Engineer: The target is the glutamate synthase central-N domain-containing protein from Rhabditida, an order of roundworms.

Target sequence: MMLSYLQVLKRTTYKGWRTKVIDIVYPTQHDSKGLVPALDRICSEACAAALDGYQVIVLSDRRVCRQLVAISPLLALGAVHQCLLKQQLRMKVAFSMIIYG

Starting binder sequence: GALRRFLREQERAIRFLENMIEAMEEALEDDDDDDELEEAIERLEAILRTAKELFDAVSDLVDILDDDDDDDGTYTFDFPYTAEGMRAYLFRD

Predicted complex (target, then binder):
Amino acid sequence: MMLSYLQVLKRTTYKGWRTKVIDIVYPTQHDSKGLVPALDRICSEACAAALDGYQVIVLSDRRVCRQLVAISPLLALGAVHQCLLKQQLRMKVAFSMIIYG
Amino acid sequence: GALRRFLREQERAIRFLENMIEAMEEALEDDDDDDELEEAIERLEAILRTAKELFDAVSDLVDILDDDDDDDGTYTFDFPYTAEGMRAYLFRD
């Protein structure tokens, strides 16, 4: 059910939907110690977006560079999903994840 | 292909989180009144469960797409509202 709905959203333009891009990166110098604080930041940004009336959250690793490392998109999505559930905001947003080949 | 490389990368990240949780559980055994550590473990375990469910769902989709030889292109995965949220969204209009 969930993944079949995924393809419908990909092919459909929703008039009036607001999209928030959240960068799932953190400073390279933080190494493994940066993971949990970065998840906290990403969750805070997602909660704010849901309250501000965004309907779609895009988790983006496009900012990856020498100074920024990416969080696993599935870990980031899992964290945001759980955070929004706890805040009773999960029903307000859909997620989008882009994988580059 | 690219999706199978993506899945291997996600699997490694999931295993890293599993190992982190195991280390935290061992630390909790030595100090079982650390409520902050226990709460952190529970939070990370919930995240891990969701990530594994997503991994399995994406893996099933990749098998359907037959991605062994697809080395070009961009894949977008949308994770929609829950069934309850979708009904609330649709009936607000």

Analyst: Every structure and every ranking here is a computed prediction of interface quality, with no laboratory measurement behind it.

Engineer: The starting design is the first reference. I need a binder at least as good as that. Does the variant with alanine 13 to arginine, in the binder's first helix, and aspartate 71 to glutamate, in the loop before its first strand, clear the bar?

Analyst: No, it is predicted to fall short, so the starting design stays the reference. Ala13 of the binder rests against the target's Leu75. Arg13 gives that up; its side chain hydrogen-bonds to the backbone of the target's Ala70 and lies against Ser72. Nearby, binder Phe6 loses Met97 and Gln10 loses its bond to the backbone of Leu74. A likely reason is that a long, charged side chain suits this greasy spot poorly. Residue 71 has little contact either way, though the two mutations were not separated.

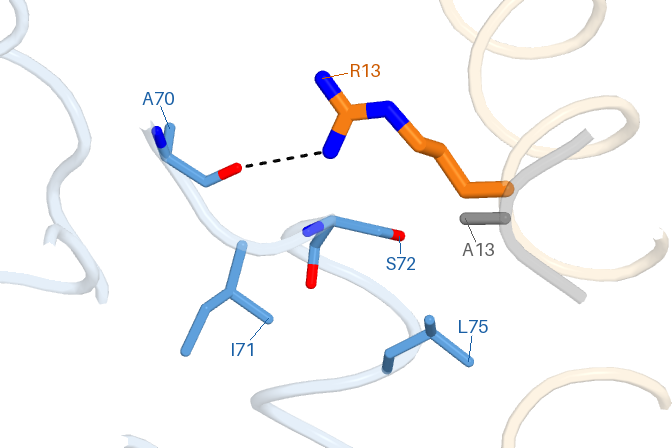
Close-up of alanine 13 to arginine, with the old side chain in gray, the new one in orange and the target's Ala70, Ile71, Ser72 and Leu75 in blue. Each close-up shows one of several predicted models, with close polar atoms joined by dashes; a bond that most other predictions lack is treated as absent in the text.

Engineer: Can the variant with tyrosine 81 to phenylalanine and alanine 83 to aspartate, both in the loop after the first strand, out-bind the reference?

Analyst: Yes, it is predicted to, and it becomes the new reference. Tyr81 of the binder sits on the target's Met91, Val93 and Ala94. Phe81 keeps Val93 and Ala94, and swaps Met91 for Trp17 and Lys92. The ring stays and its hydroxyl goes, which plausibly suits a mostly apolar patch. Residue 83 shows no steady contact before or after, but the pair was tried together, so the gain can't be assigned to Phe81 alone.

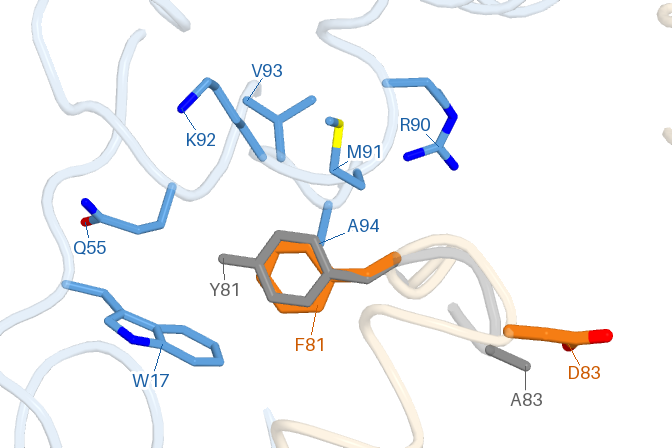
Close-up of tyrosine 81 to phenylalanine and alanine 83 to aspartate, beside the target's Trp17, Gln55, Arg90, Met91, Lys92, Val93 and Ala94.

Engineer: Next is phenylalanine 79 to tryptophan, in the first strand. Would this variant bind the target less well than the reference?

Analyst: No, it is predicted to bind about as well, so the reference is unchanged. Phe79 of the binder lies against the target's Leu77, Phe95 and Met97. Trp79 keeps the first two, drops Met97 and reaches Leu6 and His81. The backbone pairing with Phe95 survives. Both side chains are large and aromatic, which may be why the exchange is nearly neutral.

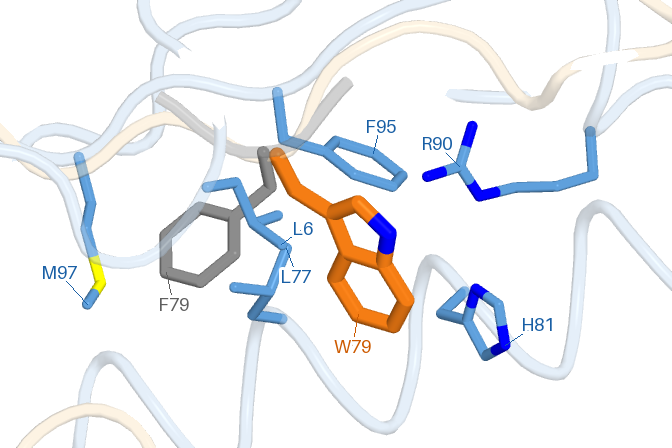
Close-up of phenylalanine 79 to tryptophan, with the target's Leu6, Leu77, His81, Arg90, Phe95 and Met97.

Engineer: I need a binder at least as good as the reference. Does phenylalanine 77 to leucine, in the same strand, clear that bar?

Analyst: Yes, and it is predicted to surpass it, so Leu77 is carried forward. Phe77 of the binder packs against the target's Met97 and Ile99, and its backbone pairs with Met97. Leu77 keeps all of that and adds Val8. In the second helix, Leu54 and Leu61 also pick up Leu3 and Val8 of the target, while Phe16 loses Leu35. The smaller, still greasy side chain probably lets the two surfaces close up better here.

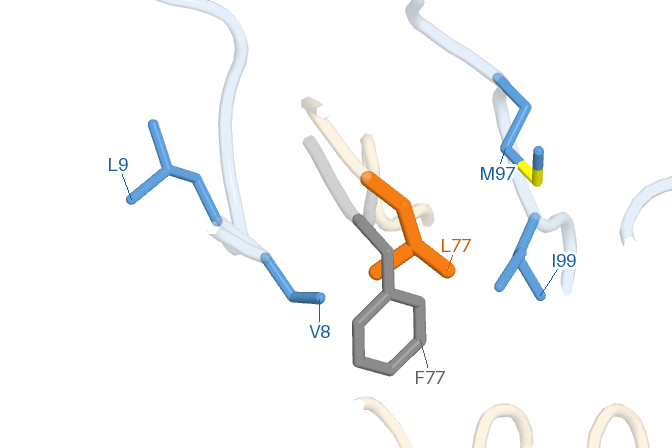
Close-up of phenylalanine 77 to leucine, with the target's Val8, Leu9, Met97 and Ile99.

Engineer: Can the variant with threonine 74 to leucine, at the start of the first strand, and arginine 87 to leucine, in the loop that follows the strand, out-bind the new reference?

Analyst: No, it is predicted to fall short, and the reference stays. Thr74 of the binder touches the target's Tyr100; Leu74 keeps that and adds Ile98. Residue 87 has no steady contact in either version. The one loss is elsewhere, where Glu53 lets go of Met2. On contacts alone residue 74 looks improved, so they don't explain the result, and the two mutations can't be told apart.

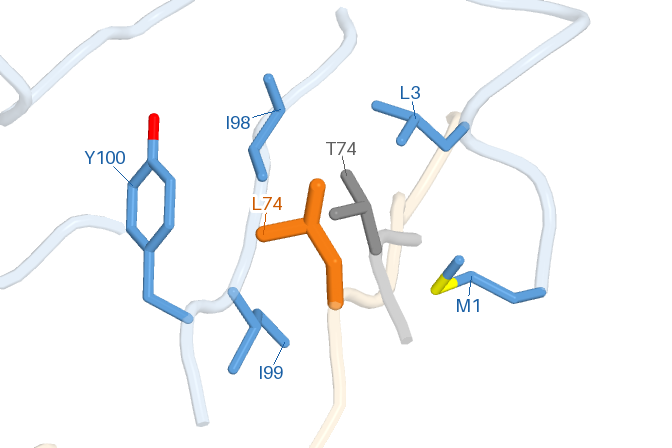
Close-up of threonine 74 to leucine, with the target's Met1, Leu3, Ile98, Ile99 and Tyr100.

Engineer: Back to the first strand, with leucine 77 to threonine. Would this variant bind the target less well than the reference?

Analyst: Yes, far less well by prediction, so Leu77 stays. The binder's Leu77 had been packed on Val8, Met97 and Ile99, with a backbone pairing to Met97. Thr77 holds none of these steadily, and the whole binder settles in a shifted position. Leu54 and Leu61 lose their partners too. Since this is a single mutation, the drop belongs to it. The probable cause is a shorter, more polar side chain where the target offers greasy ones.

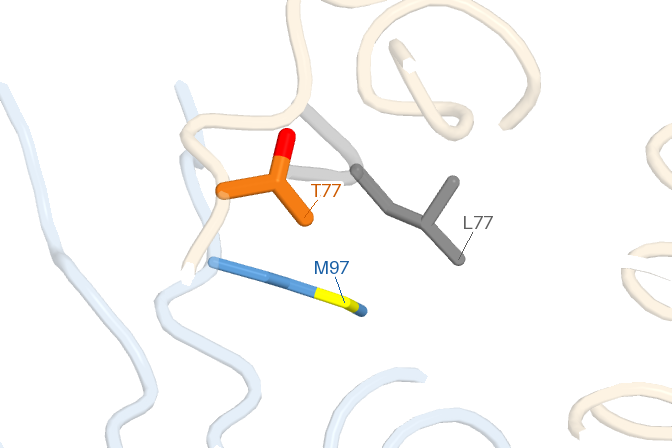
Close-up of leucine 77 to threonine near the target's Met97, with the old binder laid onto the new pose.

Engineer: I need a binder at least as good as the reference. Does the variant with glutamate 53 to leucine and leucine 61 to methionine, both in the second helix, clear it?

Analyst: No, it is predicted to fall short, and the reference holds. Glu53 of the binder rests on the target's Met2, and Leu53 has no steady contact. Leu61 sits on Val8, whereas Met61 moves to Leu3. Leu54 then loses Leu3, and Phe79 loses Leu6. Both new side chains are apolar, so extra greasiness at the edge of this helix evidently doesn't guarantee a better predicted fit. Which mutation costs more is unknown.

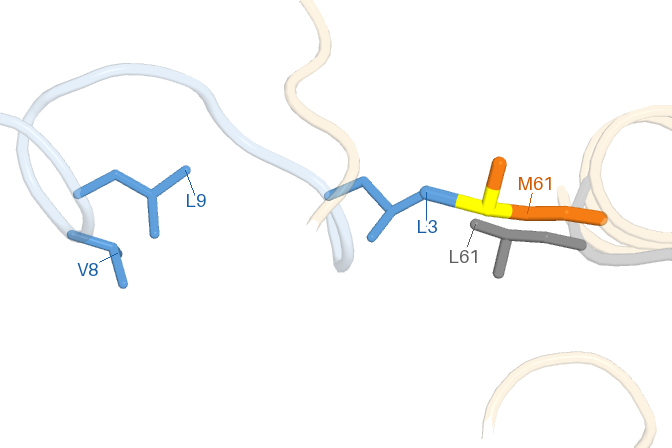
Close-up of leucine 61 to methionine, with the target's Leu3, Val8 and Leu9.

Engineer: Can the variant with alanine 51 to methionine, in the second helix, and phenylalanine 81 to leucine, in the loop, out-bind the reference?

Analyst: No, it is predicted only to tie, so the reference is kept. Ala51 of the binder touches the target's Leu75, and Met51 covers Leu74 as well. Leu81 holds the same Lys92, Val93 and Ala94 as Phe81 and adds Trp17. Against that, Ala13 and Leu17 both lose Leu75. Gains and losses may roughly cancel, with one greasy side chain replacing another at residue 81.

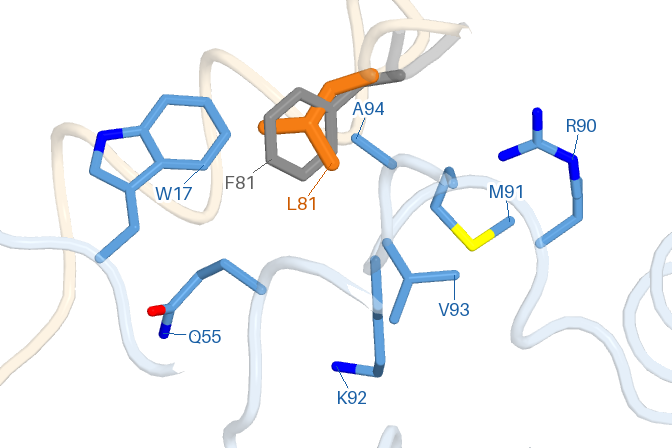
Close-up of phenylalanine 81 to leucine, with the target's Trp17, Gln55, Arg90, Met91, Lys92, Val93 and Ala94.

Engineer: Now alanine 13 to valine, in the first helix. Would this variant bind the target less well than the reference?

Analyst: Yes, far less well by prediction, and Ala13 stays. In the reference, Ala13 lies against the target's Leu75. With Val13 the prediction no longer settles on a trustworthy placement of the binder, so there are no new contacts to compare. Valine is as greasy as alanine or more so, which makes lack of polarity an unlikely problem. Added bulk at a close-packed spot is the simpler guess, and it fits the arginine variant too.

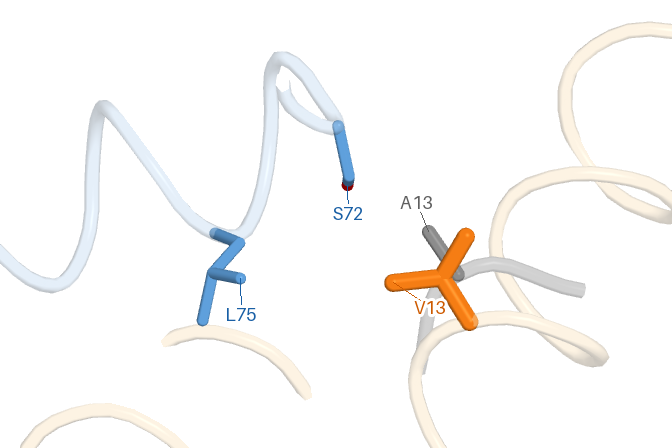
Close-up of alanine 13 to valine, with the target's Ser72 and Leu75.

Engineer: I need a binder at least as good as the reference. Does the variant with leucine 61 to glutamate, in the second helix, and phenylalanine 79 to leucine, in the first strand, clear that bar?

Analyst: No, it is predicted to fall far short, so neither mutation is kept. Leu61 of the binder had packed on the target's Val8, and Glu61 has no steady contact. Phe79 had covered Leu6, Leu77, Phe95 and Met97 and paired with Phe95 through its backbone; Leu79 only grazes Phe95. The binder also shifts. A charge facing a greasy residue and the loss of a broad ring could both contribute, but their shares can't be separated.

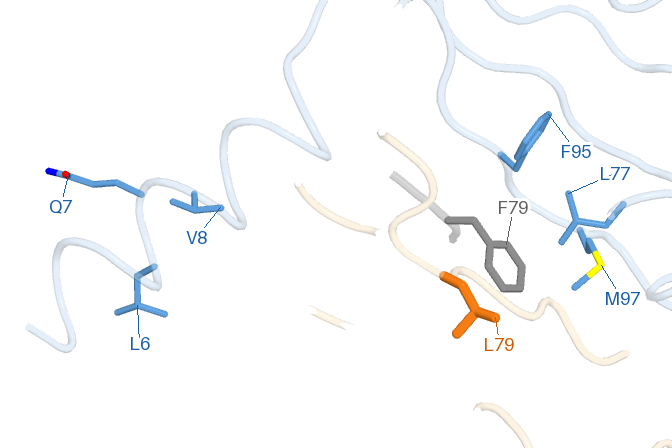
Close-up of phenylalanine 79 to leucine, with the target's Leu6, Gln7, Val8, Leu77, Phe95 and Met97.

Engineer: Can the variant with leucine 77 to isoleucine, in the first strand, and glutamate 84 to arginine, in the loop after it, out-bind the reference?

Analyst: Yes, it is predicted to, and both mutations go into the new reference. Ile77 of the binder keeps Ile99 and the backbone pairing with Met97, but gives up its side-chain packing on Val8 and Met97. Leu54, Leu61 and Glu53 also lose contacts. In exchange, neighboring Asp78 hydrogen-bonds through its side chain to Ser4 and to the backbone of Leu6, and packs on Leu6. Those polar bonds may outweigh the losses. Residue 84 has no steady contact before or after, yet its part in the gain remains untested.

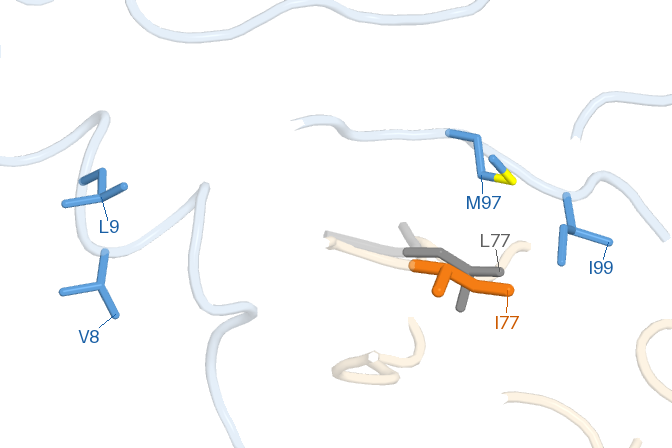
Close-up of leucine 77 to isoleucine, with the target's Val8, Leu9, Met97 and Ile99.

Engineer: Aspartate 93 to tyrosine changes the binder's final residue. Would this variant bind the target less well than the reference?

Analyst: No, about as well by prediction, and the reference stays as it is. Asp93 of the binder only brushes the target's Ile98, and Tyr93 only brushes Gln7. Neither makes a firm contact, so this chain end probably matters little, even when it gains a large aromatic ring.

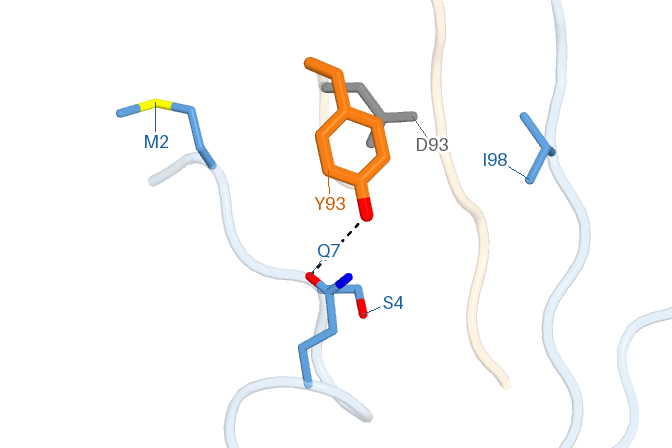
Close-up of aspartate 93 to tyrosine, with the target's Met2, Ser4, Gln7 and Ile98.

Engineer: I need a binder at least as good as the reference. Does the variant with threonine 82 to serine and methionine 86 to lysine, both in the loop after the first strand, clear it?

Analyst: No, it is predicted to fall far short, and the reference is retained. Met86 of the binder packs on the target's Leu77 and His81. Lys86 leaves them for Lys92, Val93 and Ala94, with its backbone bonding to Arg90 and its side chain to the backbone of Lys92. The binder shifts, and the strand pairings of Gly73 with Gly101 and Tyr75 with Ile99 disappear. Putting a charge in place of a greasy side chain is the likelier cause, since Thr82 had only slight contacts, but the pair was not split.

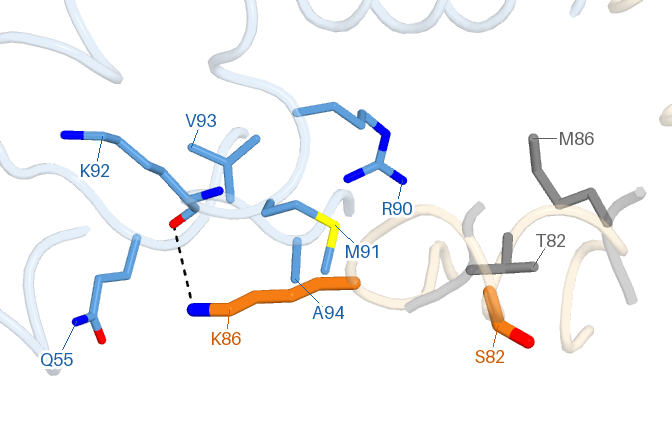
Close-up of threonine 82 to serine and methionine 86 to lysine, with the old binder laid onto the new pose and the target's Gln55, Arg90, Met91, Lys92, Val93 and Ala94.

Engineer: Can the variant with tyrosine 75 to valine, in the first strand, and methionine 86 to threonine, in the loop, out-bind the reference?

Analyst: No, it is predicted to fall short, so both original residues stay. Residue 75 of the binder pairs with the target's Ile99 through its backbone, and Val75 preserves that. Thr86, however, has no steady contact where Met86 had covered Leu77 and His81. The loss of that greasy cover is a reasonable explanation, though a cost from losing Tyr75 isn't excluded.

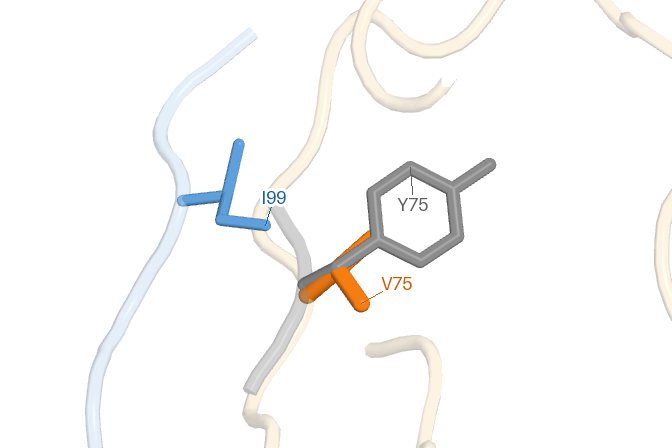
Close-up of tyrosine 75 to valine, with the target's Ile99.

Engineer: The next variant carries tyrosine 75 to leucine and isoleucine 77 to phenylalanine, both in the first strand. Would it bind the target less well than the reference?

Analyst: Yes, less well by prediction, and the reference is unchanged. Leu75 of the binder now pairs with Met97 instead of Ile99, and packs on both. Phe77 loses its backbone pairing with Met97 and turns up against the target's Leu77 and Met97. The binder has shifted, and Gly73 loses its pairing with Gly101, while Asp78 loses Ser4. New greasy contacts apparently don't repay the disturbed strand pairing. Either mutation could be behind it.

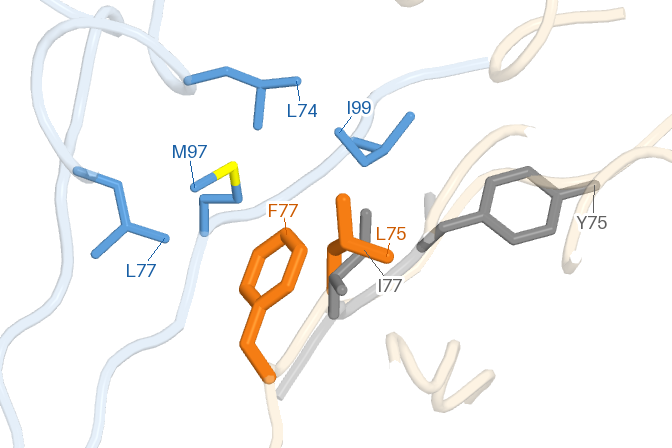
Close-up of tyrosine 75 to leucine and isoleucine 77 to phenylalanine, with the old binder laid onto the new pose and the target's Leu74, Leu77, Met97 and Ile99.

Engineer: I need a binder at least as good as the reference. Does phenylalanine 16 to tyrosine, in the first helix, clear that bar?

Analyst: Yes, it is predicted to match it, without improving on it, so Phe16 is kept. Phe16 of the binder packs on the target's Ser32. Tyr16 touches Ser32 and Leu35 only lightly. The aromatic ring is retained, and the added hydroxyl is probably tolerated beside a polar serine.

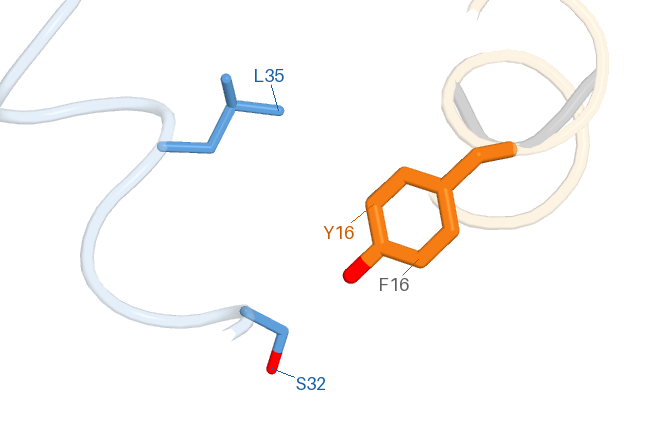
Close-up of phenylalanine 16 to tyrosine, with the target's Ser32 and Leu35.

Engineer: Can the variant with phenylalanine 81 to methionine, in the loop, and leucine 90 to isoleucine, in the second strand, out-bind the reference?

Analyst: No, it is predicted to tie, and the reference stays. Phe81 of the binder covers the target's Trp17, Gln55, Lys92, Val93 and Ala94; Met81 packs on Arg90 and Met91 instead. Ile90 merely grazes Gln7, Val8 and Leu9, where Leu90 had no steady contact. Asp78 loses its bonds to Ser4 and the backbone of Leu6, while Phe6 gains Met97. Residue 81 seems to accept different greasy shapes, though the paired mutation leaves some doubt.

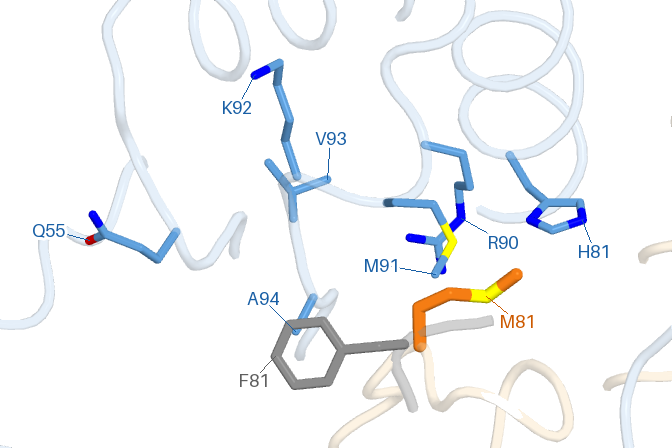
Close-up of phenylalanine 81 to methionine, with the target's Gln55, His81, Arg90, Met91, Lys92, Val93 and Ala94.

Engineer: At the start of the first helix, take alanine 2 to tyrosine with leucine 3 to alanine. Would this variant bind the target less well than the reference?

Analyst: Yes, far less well by prediction, so neither mutation is adopted. Ala2 of the binder only brushes the target's Ile99, Tyr100 and Gly101, while Tyr2 packs on Gly101. Leu3 lightly touches Ile99, and Ala3 doesn't reach it steadily. Those small changes don't account for so large a drop, and the pair leaves the responsible residue unknown.

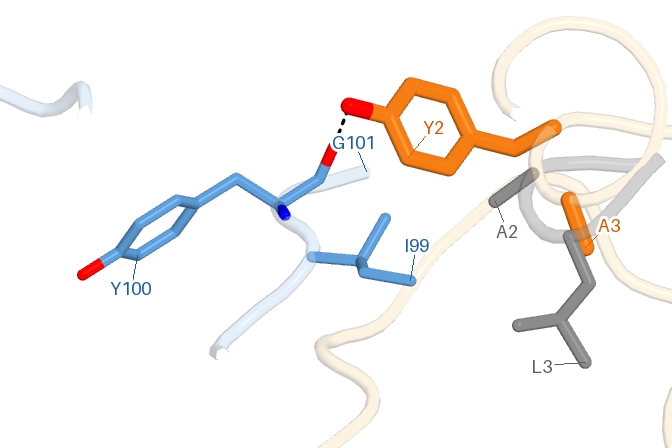
Close-up of alanine 2 to tyrosine and leucine 3 to alanine, with the target's Ile99, Tyr100 and Gly101.

Engineer: Which design stands as the overall best?

Analyst: The one with Ile77, Asp83 and Arg84 alongside Phe81. It is predicted to be far better than the starting design.

Final binder sequence: GALRRFLREQERAIRFLENMIEAMEEALEDDDDDDELEEAIERLEAILRTAKELFDAVSDLVDILDDDDDDDGTYTIDFPFTDRGMRAYLFRD

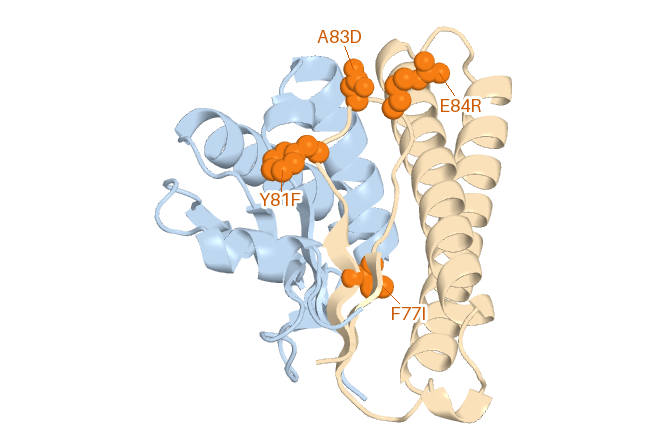
The whole final complex, with the target in pale blue, the binder in pale orange and the side chains that differ from the start as orange spheres.

Engineer: What, then, does this target want from a binder?

Analyst: The predictions favor a strand laid along the target's 95 to 101 stretch, with two helices covering the greasy surface around Leu74, Leu75 and Gly78. In that strand, residue 77 should be greasy and compact: leucine beats phenylalanine, threonine fails badly, and isoleucine does better still, though it arrived with Arg84. Residue 79 favors a large aromatic, phenylalanine or tryptophan; leucine did badly, but alongside Glu61. Asp78 is worth keeping for its polar bonds to Ser4, Ser96 and the backbone of Tyr5 and Leu6.

In the loop, residue 81 favors a greasy side chain over the target's Val93 and Ala94, and Met86 looks worth keeping over Leu77 and His81, since lysine and threonine both coincided with losses. In the first helix, residue 13 should stay as small as alanine, and residue 16 can be phenylalanine or tyrosine. The final model also has Arg43 in a salt bridge with the target's Asp40, and Gln10 and Thr50 bonding to Ser72 and Gln82. No mutation tested those three, so keeping them is a cautious choice.

What to avoid is bulk at residue 13, polarity at residue 77, and probably charge at residues 61 and 86. Be wary, too, of changes that disturb the strand pairing, and of assuming that more greasy contact is always better: Leu74 gained contact in a variant that still ranked worse.